Designing a nanobody against a Fic-like C-terminal domain

The target is the Filamentation induced by cAMP protein Fic-like C-terminal domain-containing protein from Tissierellales.

Target sequence: MIAKSSEHDGEHDGEHDEIQDITAKLLKFCKEPKTRVEIQEFLEIKSRSYLSQKILRPLIKGELLKLTIPDKPTSKNQKYYSNR

Starting nanobody, numbered sequentially along the chain: QVQLQESGGGLVQAGGSLRLSCAASGRTSSINFMGWFRKAPGKEREFVAAISRNGGKQYYADSVKGRFAFSRDNAKNTVYLQMNSLKPEDTAVYYCVALGVSYSSSSGFELTVYWGQGTQVTVSS

Folding the sequences together gives this model.
Amino acid sequence: MIAKSSEHDGEHDGEHDEIQDITAKLLKFCKEPKTRVEIQEFLEIKSRSYLSQKILRPLIKGELLKLTIPDKPTSKNQKYYSNR
Amino acid sequence: QVQLQESGGGLVQAGGSLRLSCAASGRTSSINFMGWFRKAPGKEREFVAAISRNGGKQYYADSVKGRFAFSRDNAKNTVYLQMNSLKPEDTAVYYCVALGVSYSSSSGFELTVYWGQGTQVTVSS
């Protein structure tokens, strides 16, 4: 019936490891500006809200990642970069 | 909280070498990433190098690849940036950066960015 399989196989530990790896990969990937969709595809993150709230926003607030159109945070033409 | 202290900057002639250090203190068990950025006059702060804590993977900007190398002393929570074949274009204030992760069952993980004060590197021709 419902299997007692471990649906929680290191879910949180994997997230911590993934976040460390994701951050370093993202900074390198965004050396040239990238769209949110390109970042989602690169990182294989399906949830826009998760990417935006848990990864992009803290990195932008901490100035590790920058916006090409900082005056219009919700611009459809927005791109993200770490290096110029 | 996490505190970062850079050291090792200075004046060096082109072709020379310097080794920068960044020591982390405080809640260092929460750090999952460390890296270096630099700010030259008239330019935006730019990425130099980073290391993933768990993966051991190292990332470098193209402009420094082959000349700069990370190393670390695991016992001291310190990373080093060995800078070789320095050029005048490497002149900048170098900043250590760390990314802390904390976990809360109510809000999930929280990502916090910590910056050091910076150390000046000046490369004369």

All structures and binding outcomes here come from computation, not experiment.

1. Is the F33V variant a stronger or weaker binder than its parent, the starting nanobody? Neither; it is predicted to bind about equally, so F33 stays. This CDR1 phenylalanine rests on target T23 and A24, while valine meets Q20 and A24. New contacts from binder F47 and Y60 around target K28 may offset the missing ring.

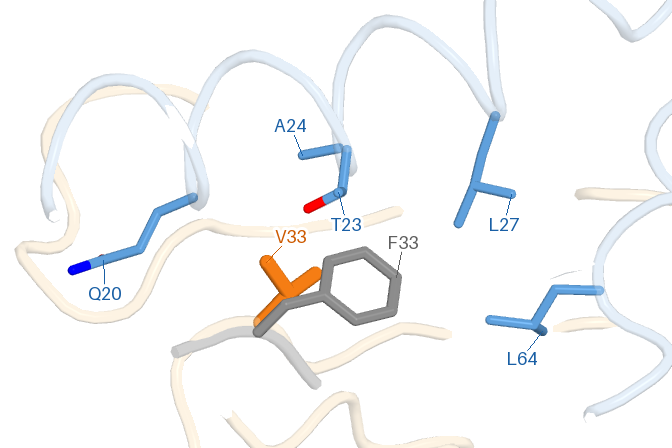
F33V near target Q20, T23 and A24, with the old side chain gray, the new one orange and target residues blue. These views use one predicted model apiece and draw its polar contacts as dashes; some don't hold up in repeat predictions, and the text doesn't count them.

2. Should I worry about what L99F does to binding? Yes, predicted binding becomes far worse. Leucine in CDR3 lies against target T23, but with phenylalanine no reliable binding arrangement emerges. The rigid ring may be too bulky here.

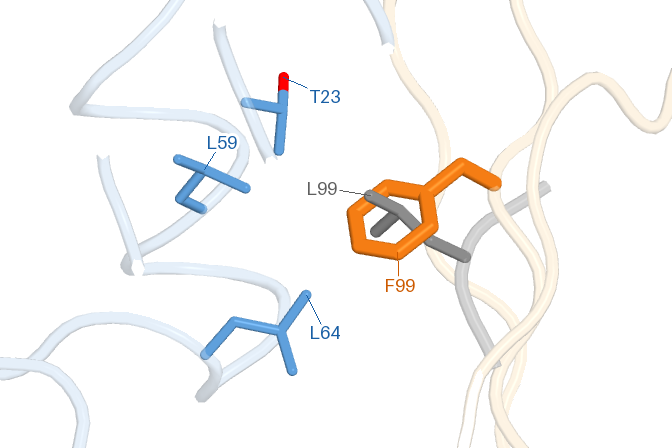
L99F with target T23, L59 and L64.

3. Which way does affinity move with N54Y? Essentially nowhere, by prediction, so the edit is dropped. The CDR2 asparagine has no lasting target contact, whereas tyrosine reaches target D17. However, binder K57 loses its salt bridge to target D21, perhaps cancelling any benefit.

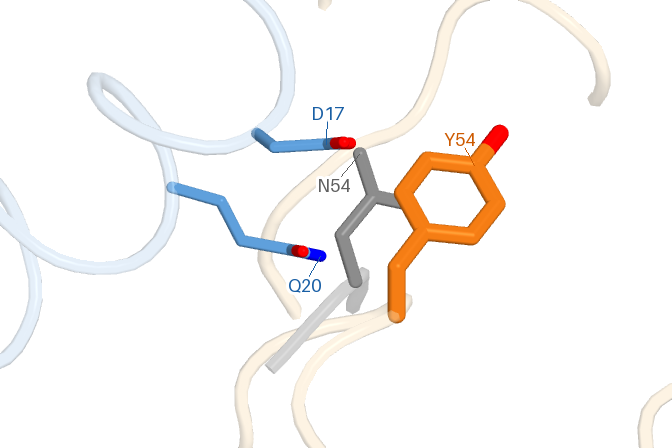
N54Y with target D17 and Q20.

4. Which word fits binding with V101H, stronger or weaker? Weaker, as modelled. The CDR3 valine sits against target H16, and the histidine variant cannot be placed with confidence. A compact, nonpolar side chain probably suits this spot better than a polar ring.

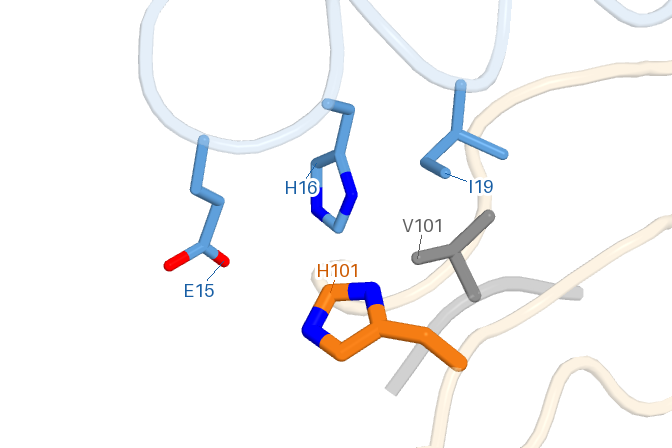
V101H with target E15, H16 and I19.

5. Does L111K make a stronger binder than the parent, or a weaker one? A weaker one is predicted. The CDR3 leucine covers target I19 and P58. Lysine keeps P58 and hydrogen-bonds to the backbone of target K54, but leaves I19, while binder F109 loses its hold on target Y50 and K54. Despite new contacts elsewhere, a charge seems to unsettle this hydrophobic patch.

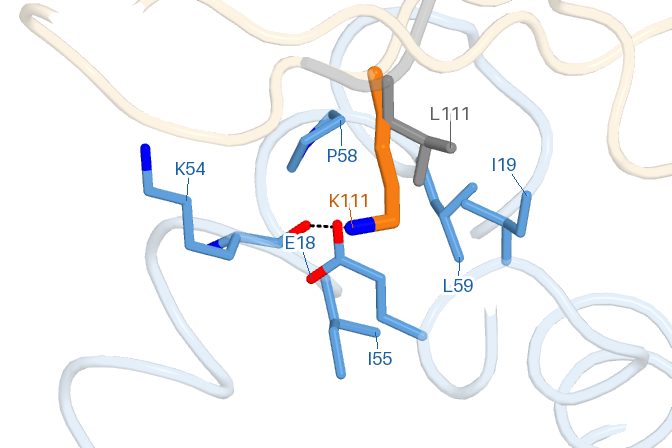
L111K with target I19, K54, I55 and P58.

6. Is L99Q any cause for concern? No, it should leave predicted binding about the same, and the parent stays. Glutamine preserves leucine's contact with target T23 and adds a hydrogen bond to it. Position 99 apparently accepts a polar side chain of similar size.

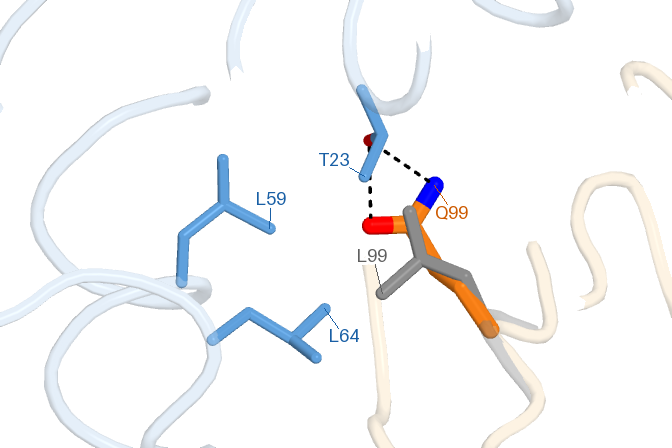
L99Q with target T23, L59 and L64.

7. In which direction does V113R take affinity? Steeply downward, by prediction. The CDR3 valine nestles against target G62 and L64, whereas arginine yields no dependable model of the complex. A long, charged side chain probably fits poorly against this nonpolar surface.

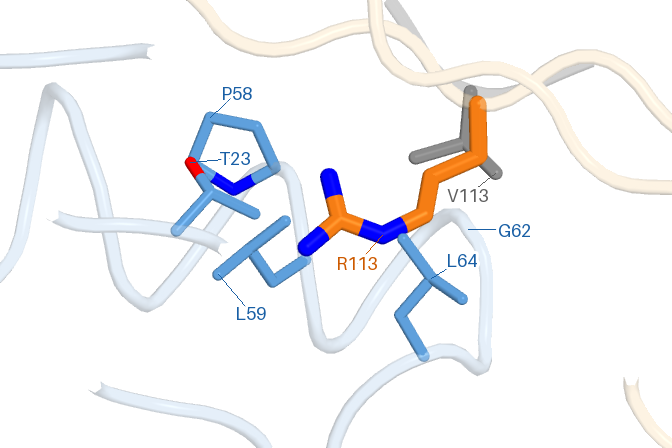
V113R laid onto the parent's pose, with target P58, G62 and L64.

8. Stronger or weaker: which describes binding with Y59V? Stronger, as computed, and this variant becomes the parent. The CDR2 tyrosine touches target A24, while valine makes no consistent contact. Elsewhere, binder V101 gains a backbone hydrogen bond to target H16. The local contacts do not explain the gain, though removing the ring may let the nanobody settle better.

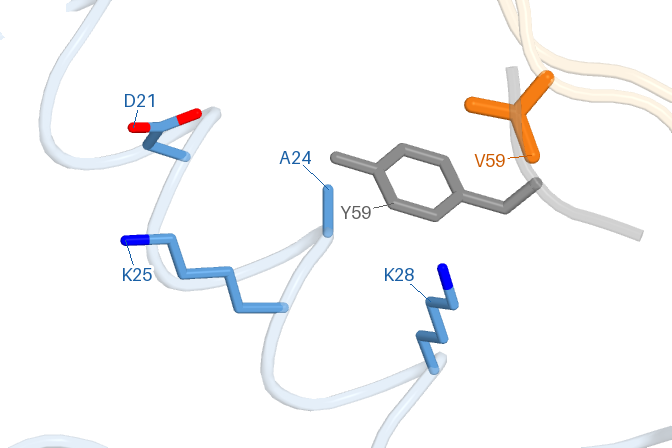
Y59V with target D21, A24, K25 and K28.

9. Is the N32G variant a stronger or weaker binder than the parent? A far stronger one is predicted, and the edit is carried forward alongside Y59V. In the parent, this CDR1 asparagine contacts target H16 and Q20 and hydrogen-bonds to the H16 backbone. Glycine only grazes them, but binder S30 and F33 gain backbone hydrogen bonds to H16 and Q20 respectively, while the bond from binder V101 disappears. Small, flexible glycine probably lets the loop lie closer to the target helix.

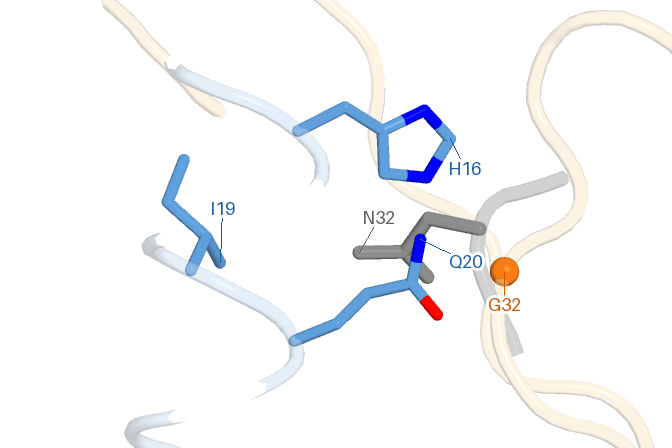
N32G with target H16, I19 and Q20.

10. Should I be concerned about binding with G32H? Yes, it is predicted to weaken greatly. Histidine leans on target Q20, but the backbone bonds from binder S30 and F33 vanish, as does the hydrogen bond from binder R53 to target H16. As with asparagine, a side chain here seems to obstruct its neighbours.

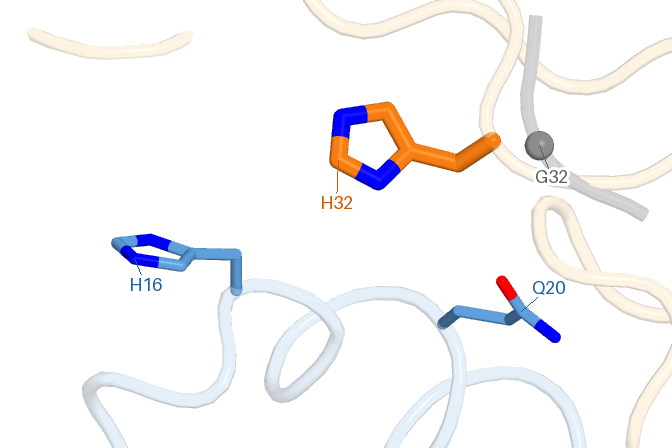
G32H with target H16 and Q20.

11. Where does affinity go with L111I? Predicted affinity stays put, and leucine is retained. Both side chains contact target I19 and P58. Taken with the lysine variant, this suggests that hydrophobic character matters more here than exact branching.

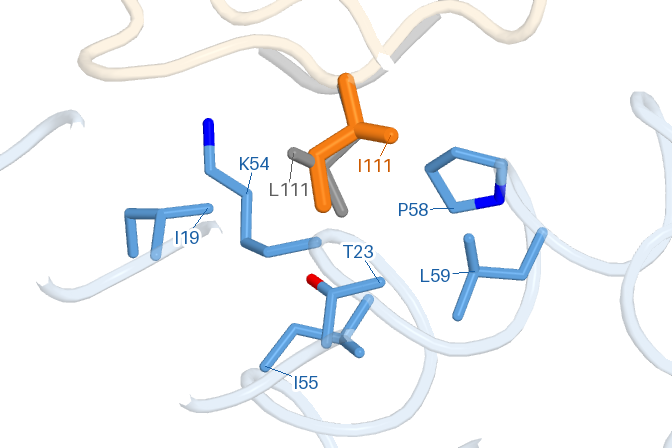
L111I with target I19, I55 and P58.

12. Would you call binding with F33T stronger or weaker? Much weaker, as modelled. The parent's ring spans target T23, A24 and L64. Threonine keeps the backbone bond to target Q20 and adds another hydrogen bond there, but abandons that broad surface. The nanobody shifts, and its S30 and R53 let go of target H16. Valine was tolerated in the starting design, so either polarity is the problem or the ring matters more in this parent.

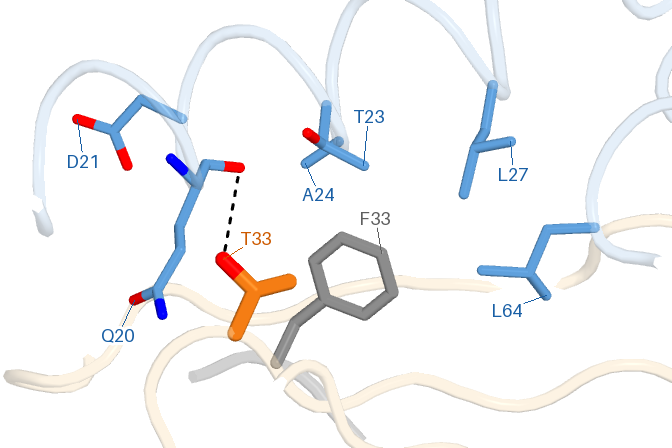
F33T with target Q20, T23, A24 and L64.

13. Which better describes V113T, a stronger binder than the parent or a weaker one? A weaker one, by prediction. Threonine touches target G62 and L64 just as valine does, so the local contacts give no clear reason. Its hydroxyl may be costly to bury. Farther away, binder R53 loses its salt bridge to target D17, although binder V101 regains its backbone bond to target H16.

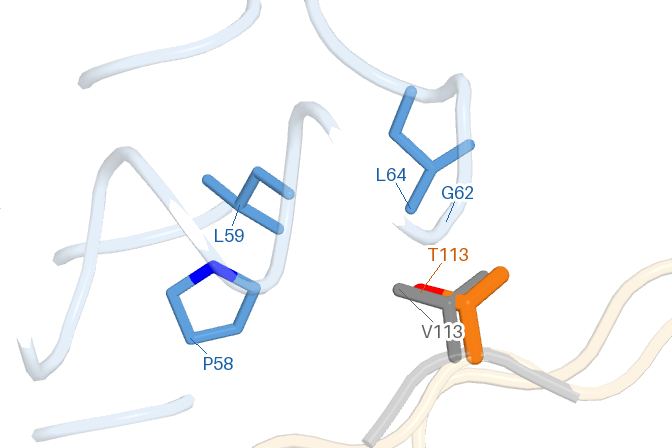
V113T with target G62 and L64.

14. Need I worry about I31Y? Yes, binding is expected to worsen. The CDR1 isoleucine only brushes target H16, and tyrosine finds no stable partner. Binder S30 and R53 lose their hydrogen bonds to H16, and binder F33 leaves target T23. Isoleucine may therefore help by shaping the loop.

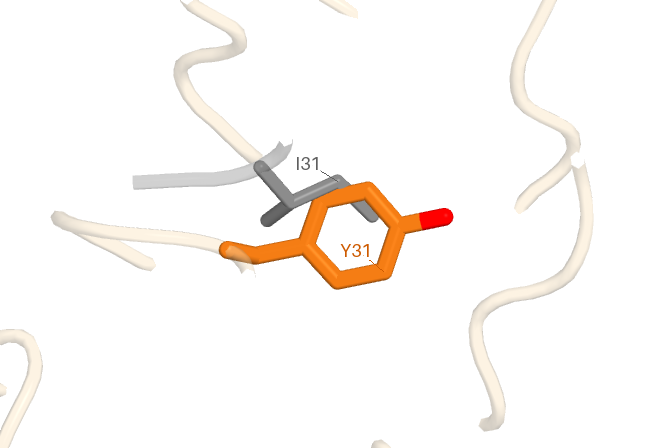
I31Y, with no target residue near enough to draw.

15. Which way does R53V move affinity? Sharply downward, as computed. The CDR2 arginine forms salt bridges with target D13 and D17, and both rests on and hydrogen-bonds to target H16. Short, uncharged valine merely skims target Q20. The backbone bonds from binder S30 and F33 also go, suggesting that arginine anchors this whole region.

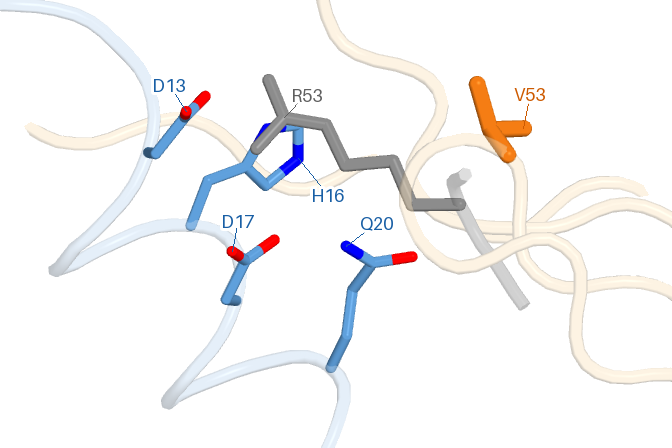
R53V with target D13, H16, D17 and Q20.

16. Is stronger or weaker the word for Y103H? Neither; predicted binding is about equal, and the parent stands. The CDR3 tyrosine lies against target H12. Histidine keeps that contact and adds a hydrogen bond to target E15, which may only repay the cost of shedding water from two polar groups.

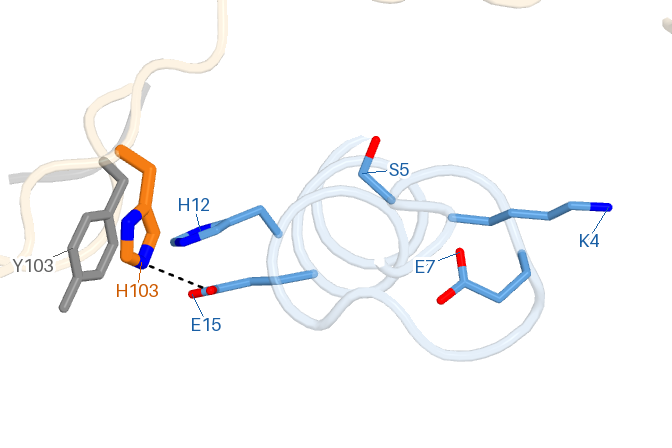
Y103H with target H12 and E15.

17. Does Y103F give a stronger binder than the parent, or a weaker one? A stronger one is predicted, and it becomes the parent. Tyrosine contacts only target H12, whereas phenylalanine also reaches E15, H16 and I19. Binder L99 gains a backbone hydrogen bond to target Q20, and binder L111 meets target I55. Without its hydroxyl, the ring can probably sit more snugly along the helix.

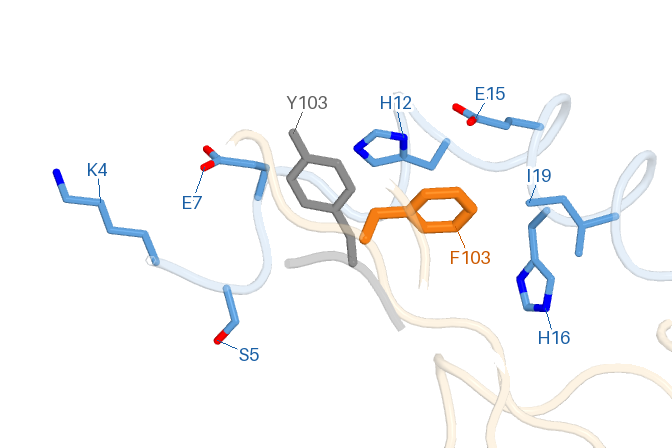
Y103F with target H12, E15, H16 and I19.

18. Should L99R worry me? Yes, predicted binding falls a long way. Leucine contacts target Q20 and T23, with a backbone bond to Q20, while the arginine variant has no trustworthy placement. Since glutamine was tolerated and phenylalanine was not, limited room is a likely cause, perhaps compounded by charge.

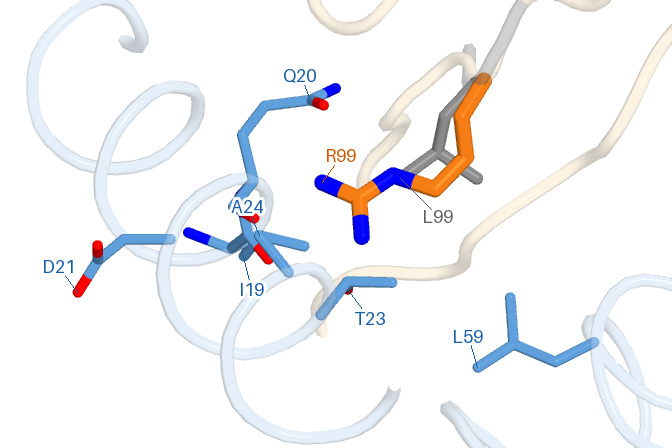
L99R laid onto the parent's pose, with target I19, Q20 and T23.

The best design is N32G+Y59V+Y103F, confidently modelled in complex and predicted to bind far better than the starting nanobody.

Final sequence: QVQLQESGGGLVQAGGSLRLSCAASGRTSSIGFMGWFRKAPGKEREFVAAISRNGGKQVYADSVKGRFAFSRDNAKNTVYLQMNSLKPEDTAVYYCVALGVSFSSSSGFELTVYWGQGTQVTVSS

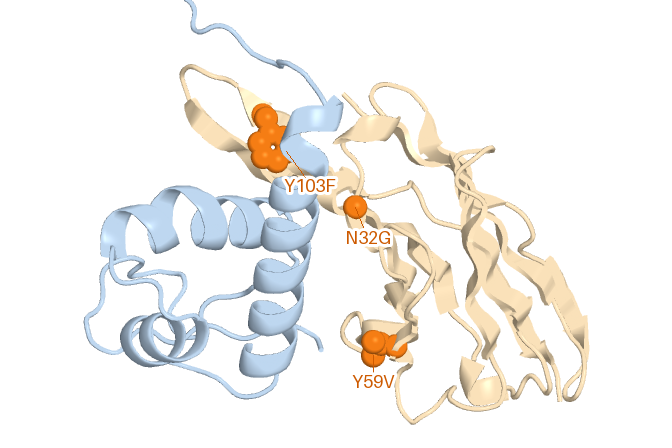
The whole final complex, with the target pale blue, the binder pale orange and the side chains changed by N32G+Y59V+Y103F as orange spheres.

What does this target want from a binder? Along the helical stretch from target H12 to A24, the predictions favor arginine at binder position 53 to pair with the acidic residues, a nonpolar ring at 103, compact valine at 101 and a medium-sized, uncharged side chain at 99. In CDR1 they favor glycine at 32 between isoleucine and phenylalanine, which appears to support backbone hydrogen bonds to the target. At binder position 59, valine is preferred to tyrosine despite making no steady contact.

Around target I55, P58, G62 and L64, they favor hydrophobic binder residues: leucine or isoleucine at 111 and valine at 113. Binder F37, F109 and W115 add aromatic contacts, and binder R45 pairs with target E63, though no variant tests these four. The predictions argue against bulk at binder positions 31, 32 and 99, against charge or added polarity at 33, 101, 111 and 113, and against giving up the salt bridges of R53.